# Reshaping a nanobody's loops against a glycerophosphodiester phosphodiesterase

The starting design is a 125-residue nanobody that sits with two loops against a glycerophosphodiester phosphodiesterase family protein from Eubacteriales. Residues are numbered sequentially along each chain, not by an antibody scheme.

Target: MKVFAHRGFSYKYPENTLLAFKEALKLDIYGIELDVHKSKDGKLVVIHDEDIKRTFKGNGKVKDYTFEELRNFKCNKEEFENNEDCKIPLLEEVFNLIKDKDIVLNIEIKNDVIDYENIEKDVLDLIKEYNLERKILISSFNHKALEKVKI

Starting nanobody: QVQLVESGGGSVQAGGSLRLSCAASGYTFSDLNVGWFRQAPGKEREGVAALISIYDFTYYADSVKGRFTVSLDNAKNTVYLQMNSLKPEDTALYYCAATSLEYLLNFLPEFYDYWGQGTQVTVSA

Computed backbone of the complex, before any changes:
């Protein structure tokens, strides 16, 4: 059975953060799953919702903030709000974390509500830049593309 | 159902070239992600090359980068693996495999839904 840590060790630590991923890597797991959006300035950032309010102290859509602005939001779990590893990560920070680990990374591209320009290609290019082809699965929730394949 | 049929395997001396073909029926390759895998005697099956059809984007294992090229002929509904500068270490049973677009990038055999029968490539020193 292949066990993935959904958004990292998210039962115990803030989901989709470097801390949650670092703690997941201590477990006997097959892989880690995470979610990717695109910031106002085109950075690939790791967070599940289109809006920051559920998981971070603040309001508004990820697409409307630069990465610098996104990095300043503290996570909603007060125990971890001052932890540097509990800020909104870049996708490439996660790549640096896992590149030397025997782990599979499942990247969910969150392009079903907001149609981010070129996000799929940007993710693929970053994977190629880091030579992570063998470690990564990419899933996309563009339902129209998936429905066409299944027909 | 999808059926994959491989051809083009054979024997060649080191430094030579071969072109493998994978023809699909039941679906078009534009609706599938295609991987080439190989299994050498006594070794685990490994990913060699992948094509992400909807982005015309290709990936290669480090051991074959610069020597192997994957391409798609939409008119023939056929994917090719051009293998140049072959080495004895490339000797293996080569498989064409395909999966739905749910997994846009995938070098992991357990995530592929459709497999060909395999075609043998033997490279002599």

The nanobody's CDR2 loop rests on the target helix bearing Glu120, Leu124 and Lys128. Its CDR3 loop forms backbone hydrogen bonds with Ile138 on a target strand, covers the neighbouring Leu137, and reaches across to the target's Lys2 and Tyr30.

Every structure and outcome here is computed, not measured in an assay. Each mutant is built on the current lead, the best design so far, and compared with it.

## S53A

Does S53A cost us anything in binding to the target?

Prediction: No cost; binding holds.

Neither serine nor alanine makes steady target contact from this CDR2 position, so the hydroxyl seems dispensable. The starting design remains the current lead.

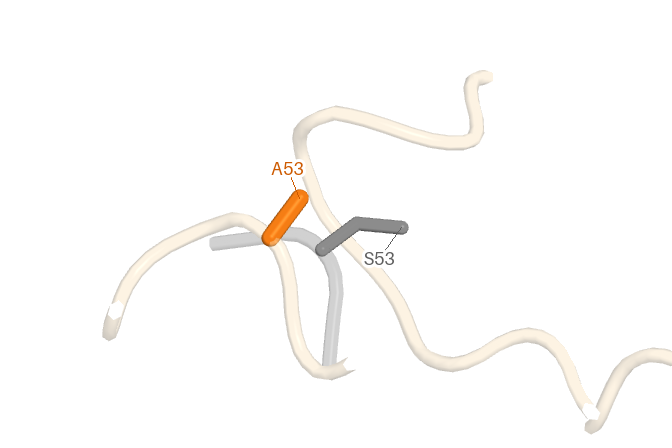
S53A, with no target residue close enough to draw; close-ups show old side chains in gray, new ones in orange and target residues in blue. Throughout, dashed lines are the polar contacts of just the one model drawn; the discussion ignores those that don't recur across predictions.

## Y59F/Y103R/N106L/F111W

By our best estimate, does Y59F/Y103R/N106L/F111W strengthen, weaken or preserve binding?

Prediction: Strengthens it greatly, by this estimate.

The nanobody shifts its pose. In CDR2, Phe59 moves from the target's Glu133 to Leu124 and Lys128. In CDR3, Trp111 keeps the old contacts with target Lys2, Tyr30 and Leu137, adds Phe4, and hydrogen-bonds to Tyr30, which a phenylalanine side chain cannot do.

Binder positions 103 and 106 both leave the target's Leu137: Arg103 only grazes the surface, while Leu106 settles against Glu133. The binder's Phe107 gains a backbone hydrogen bond to that glutamate, and its Leu105 loses one to target Ile138. No replacement can take sole credit, and all four enter the current lead.

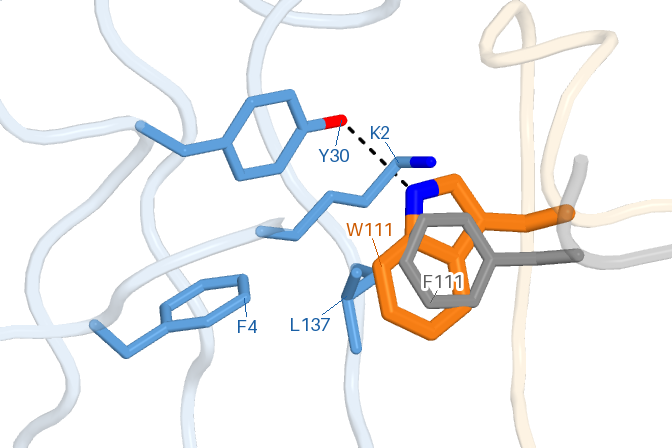
F111W with target Lys2, Phe4, Tyr30 and Leu137.

## L101G

What is the expected binding outcome of L101G?

Prediction: Probably improved binding.

Leu101 in CDR3 lies against the target's Leu146, whereas glycine merely brushes Phe141. Lost packing does not explain a gain, though glycine's flexibility may let the loop settle more comfortably. Gly101 is carried forward.

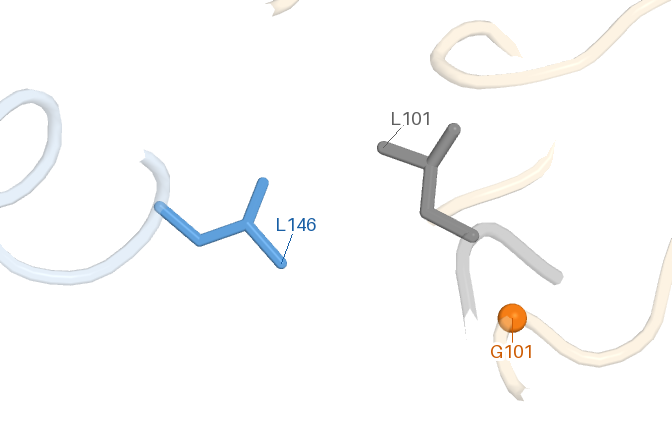
L101G with target Leu146.

## Y55S

Is Y55S predicted to strengthen or weaken binding?

Prediction: Predicted to weaken it.

Tyr55 in CDR2 packs against target Glu120 and Phe141 and hydrogen-bonds to the backbone of Asn142. Serine gives these up and touches Leu146 instead. Nearby binder residues find new contacts, but apparently too little to replace a broad aromatic ring. Tyr55 stays.

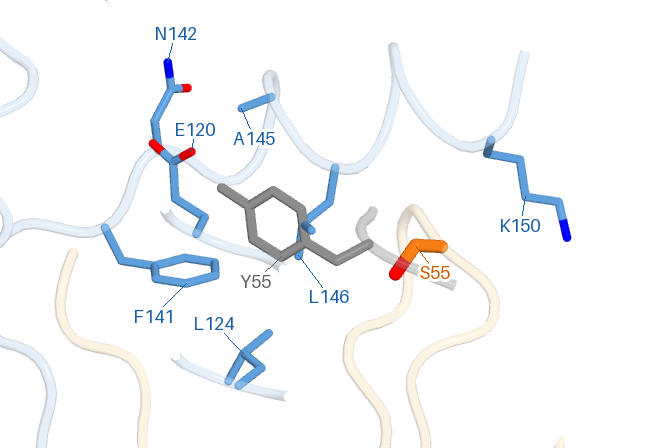
Y55S with target residues including Glu120, Phe141, Asn142 and Leu146.

## L105P

Is the L105P mutant better, worse or the same as the current lead for binding?

Prediction: Better.

Leu105 in CDR3 packs on the target's Leu137, while proline makes only glancing contact there. The gains appear elsewhere: binder Thr58 makes a backbone hydrogen bond to target Lys128, and binder Phe59 and Leu106 reach target Leu124 and Ile127, respectively. Proline restricts the backbone and may hold the loop in a shape that suits these contacts. It joins the current lead.

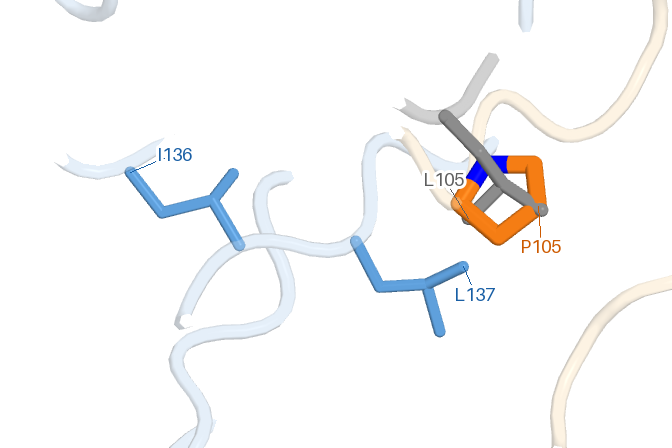
L105P with target Ile136 and Leu137.

## F107K

What does F107K do to binding?

Prediction: It weakens binding sharply.

Like Phe107, the lysine packs against target Glu133 and Arg134 and makes a backbone hydrogen bond to Glu133. It even adds a salt bridge to that glutamate, so the contacts alone do not explain the drop. An exposed charge pair may be a poor substitute for a flat ring, especially beside a positive arginine. Phe107 stays.

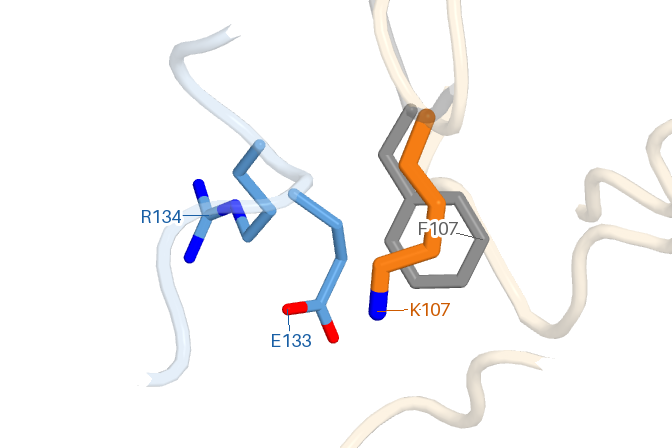
F107K with target Glu133 and Arg134.

## Y55F/F59V/E102I/E110D

Does Y55F/F59V/E102I/E110D cost us anything in binding?

Prediction: Yes, a great deal of binding is lost.

The pose shifts. Phe55 keeps the tyrosine's contacts on the target helix, and both it and Ile102 pack against target Phe141. However, Val59 retains only target Glu133, losing Leu124, Ile127 and Lys128, and Asp110 lets go of target Lys2 and Tyr30. Shrinking position 59 is a plausible cause, but it is not isolated here. The current lead is unchanged.

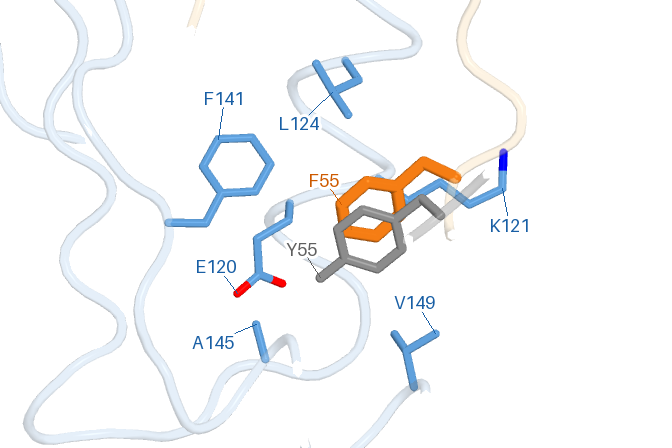
Y55F with target residues including Glu120, Lys121, Leu124 and Phe141.

## Y55D

What is our best estimate for Y55D: stronger, weaker or preserved binding?

Prediction: Much weaker, by this estimate.

In the current lead, Tyr55 lies across target Glu120, Lys121 and Leu124. Aspartate loses all three and only skims Phe141. As with serine, a small polar group seems unable to cover this patch, and a negative charge near the target's Glu120 may add a penalty. Tyr55 is kept.

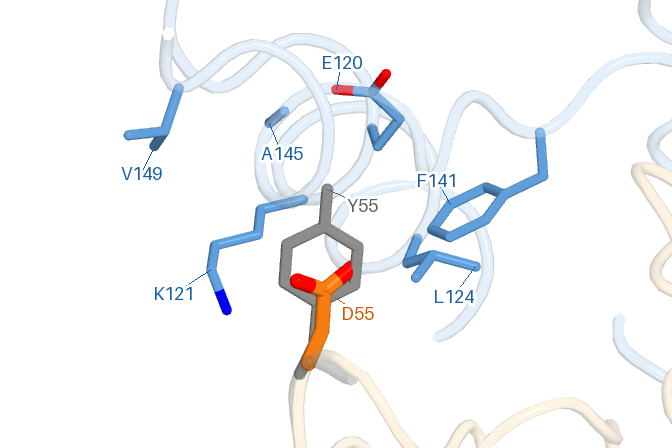
Y55D with target residues including Glu120, Lys121, Leu124 and Phe141.

## F59Y

What binding outcome should we expect from F59Y?

Prediction: Probably greatly diminished binding.

Restoring the original tyrosine keeps Phe59's contacts with target Leu124, Ile127, Lys128 and Glu133, and adds a hydrogen bond to the backbone of Leu124. Nothing in those contacts accounts for the loss. The hydroxyl may crowd the helix, or be costly to strip of water in a largely nonpolar spot. Phe59 remains.

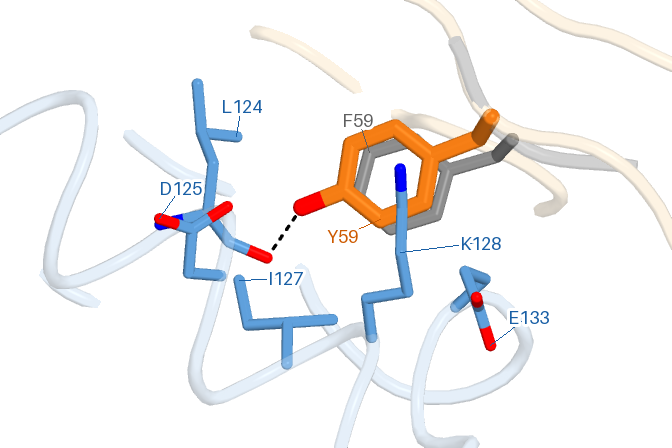
F59Y with target Leu124, Asp125, Ile127, Lys128 and Glu133.

## R103Y

Is the R103Y mutant predicted to bind more strongly or more weakly?

Prediction: Predicted to bind more weakly.

Arg103 now packs on the target's Leu137. Returning to tyrosine keeps that contact and adds target Ser139, while binder Glu110 loses its packing on target Lys2. These small changes give no clear explanation, though a flexible arginine may fit the strand more easily than a rigid ring. Arg103 stays.

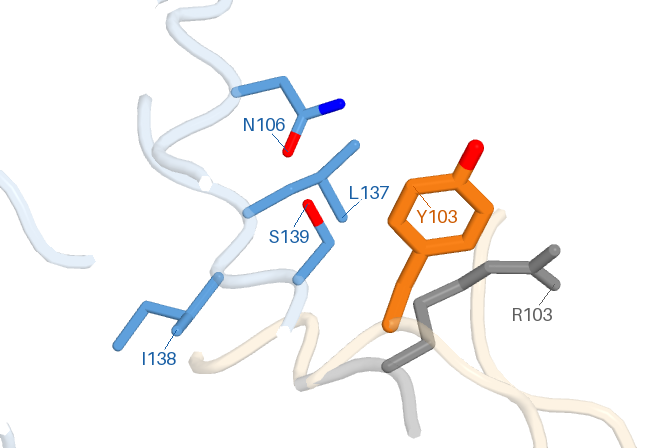
R103Y with target Asn106, Leu137, Ile138 and Ser139.

## G101W/L104F/F107K/L108V

Does G101W/L104F/F107K/L108V bind better than the current lead, worse, or the same?

Prediction: Far worse.

No reliable pose emerges, so the new contacts are unknown. In the current lead, binder Leu104 pairs its backbone with target Ile138, and binder Leu108 nestles between target Val104 and the stretch from Arg134 to Leu137. This mutant alters both, puts bulk at position 101, and includes F107K, already unfavorable alone. None is adopted.

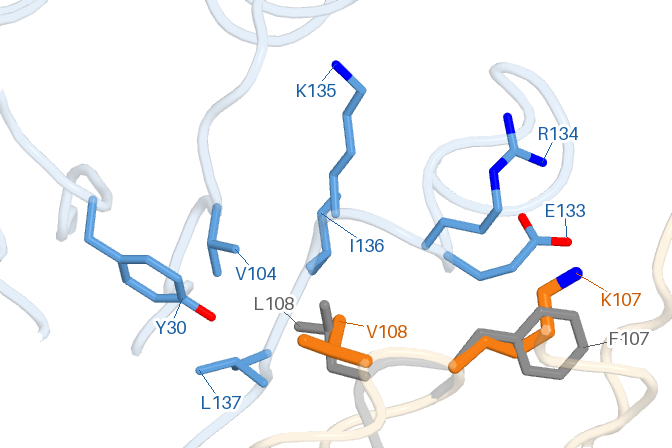
L108V and F107K with target residues including Val104, Glu133, Arg134 and Leu137.

## F57Y/G101D/L104P/E110R

What does F57Y/G101D/L104P/E110R do to binding?

Prediction: It weakens binding severely.

Again the complex cannot be modelled with confidence. Proline has no backbone NH, so at binder position 104 it could disrupt pairing with target Ile138. Arg110 would put a positive charge where glutamate meets the target's Lys2. Tyr57 adds a hydroxyl to a ring lying on target Leu124, Asp125 and Lys128, and Asp101 removes glycine's freedom. The effects cannot be separated, and the current lead stands.

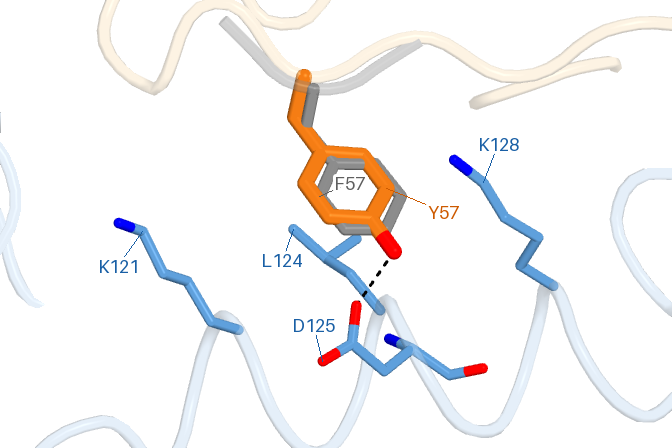
F57Y with target Lys121, Leu124, Asp125 and Lys128.

## R103P/L104F/P105G/L108F

Is there a binding cost to R103P/L104F/P105G/L108F?

Prediction: Yes, a large one.

Phe104 and Phe108 keep the target contacts of the leucines they replace, and Gly105, like proline, scarcely touches the target. Pro103 trades target Leu137 for Ser139 and Ala145. With so much preserved, the contacts say little about the loss. Moving the proline may reshape CDR3, or the rings may fit less well. Nothing is carried forward.

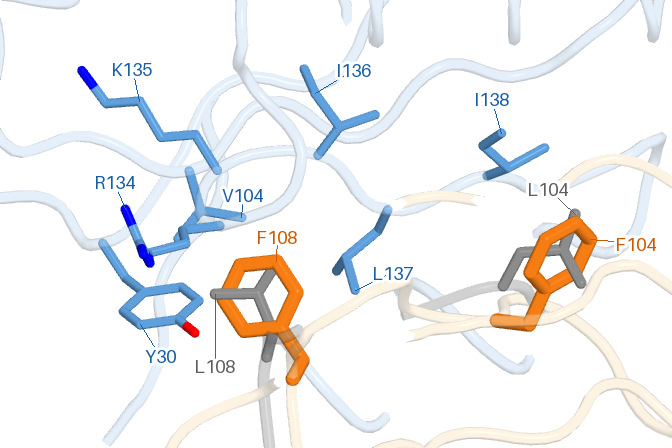
L108F and L104F with target residues including Val104, Arg134, Leu137 and Ile138.

## L108W

By our best estimate, does L108W strengthen, weaken or preserve binding?

Prediction: Weakens it greatly, by this estimate.

Tryptophan occupies much the same site as Leu108 and hydrogen-bonds to the backbone of target Ile136. Its neighbours pay, however: binder Arg103 leaves target Leu137, binder Leu106 leaves target Ile127, and binder Phe107 loses its backbone bond to target Glu133. The large ring may lever CDR3 out of position, despite new contacts in CDR2. Leu108 stays.

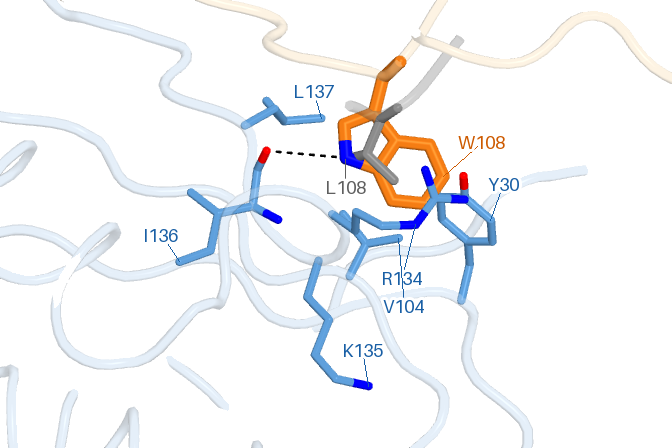
L108W with target residues including Val104, Arg134, Ile136 and Leu137.

## E110D

What is the expected effect of E110D on binding?

Prediction: Probably unchanged binding.

Glu110 packs on target Lys2 and hydrogen-bonds to Tyr30. The shorter aspartate keeps the charge but loses the bond and hardly reaches Lys2. Those contacts therefore seem to matter little, and E110D alone is unlikely to explain the loss with Y55F/F59V/E102I/E110D. The current lead keeps Glu110.

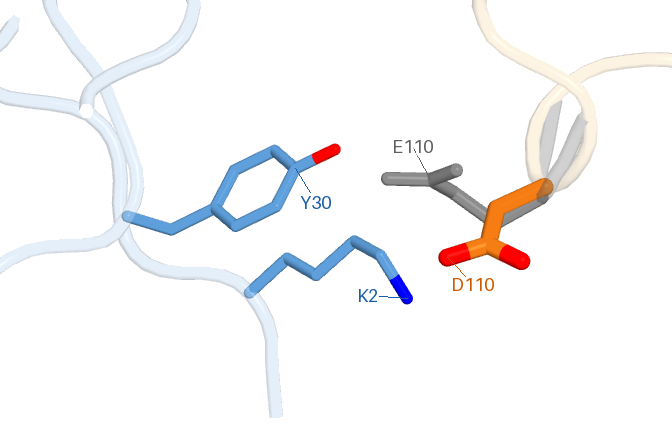
E110D with target Lys2 and Tyr30.

## L108Y

Is L108Y predicted to strengthen or weaken binding?

Prediction: Predicted to weaken it.

Tyrosine keeps all of Leu108's packing partners and hydrogen-bonds to the backbone of target Arg134. Yet binder Arg103, Leu106 and Phe107 lose the same contacts as with tryptophan. The repeat suggests that a large ring here displaces its neighbours. Leu108 is retained.

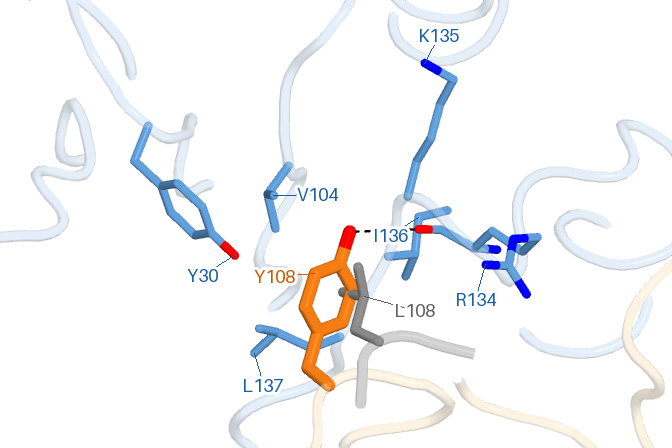
L108Y with target residues including Val104, Arg134, Ile136 and Leu137.

## What this target wants from a binder

The best design carries Y59F/L101G/Y103R/L105P/N106L/F111W. Its interface is modelled confidently, and it is predicted to bind far better than the start.

Best design: QVQLVESGGGSVQAGGSLRLSCAASGYTFSDLNVGWFRQAPGKEREGVAALISIYDFTFYADSVKGRFTVSLDNAKNTVYLQMNSLKPEDTALYYCAATSGERLPLFLPEWYDYWGQGTQVTVSA

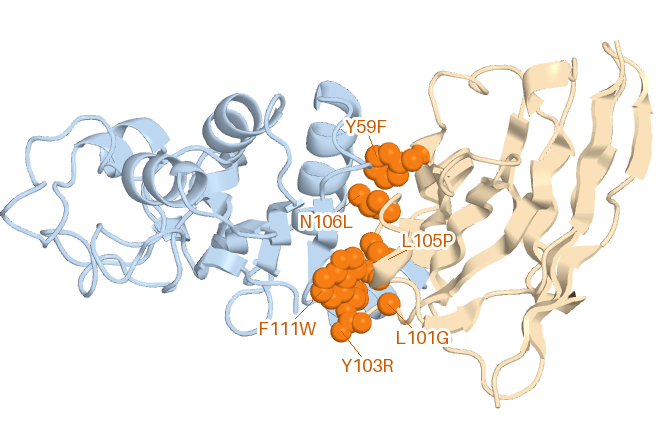
The whole final complex, with the target in pale blue, the binder in pale orange and side chains that differ from the start as orange spheres.

On the target helix around Leu124, the predictions favor aromatic cover from the binder's Tyr55, Phe57 and Phe59. Position 55 fares poorly with small polar residues, and position 59 prefers a ring without a hydroxyl.

Along the target's Glu133 to Ile138, they favor CDR3 backbone hydrogen bonds from Leu104 and Phe107, with arginine over tyrosine at 103, phenylalanine over lysine at 107, and a compact leucine at 108. Gly101 and Pro105 seem to help through loop shape. Leu106 and Trp111 add nonpolar contact, the latter around target Phe4 and Tyr30, though neither is tested alone. Binder positions 53 and 110 tolerate the conservative replacements tried.

The predictions argue against large rings at binder position 108, and against trading a well-fitted nonpolar side chain for an extra polar contact. F107K, F59Y, L108W and L108Y each add a salt bridge or hydrogen bond, and each is predicted to bind more weakly.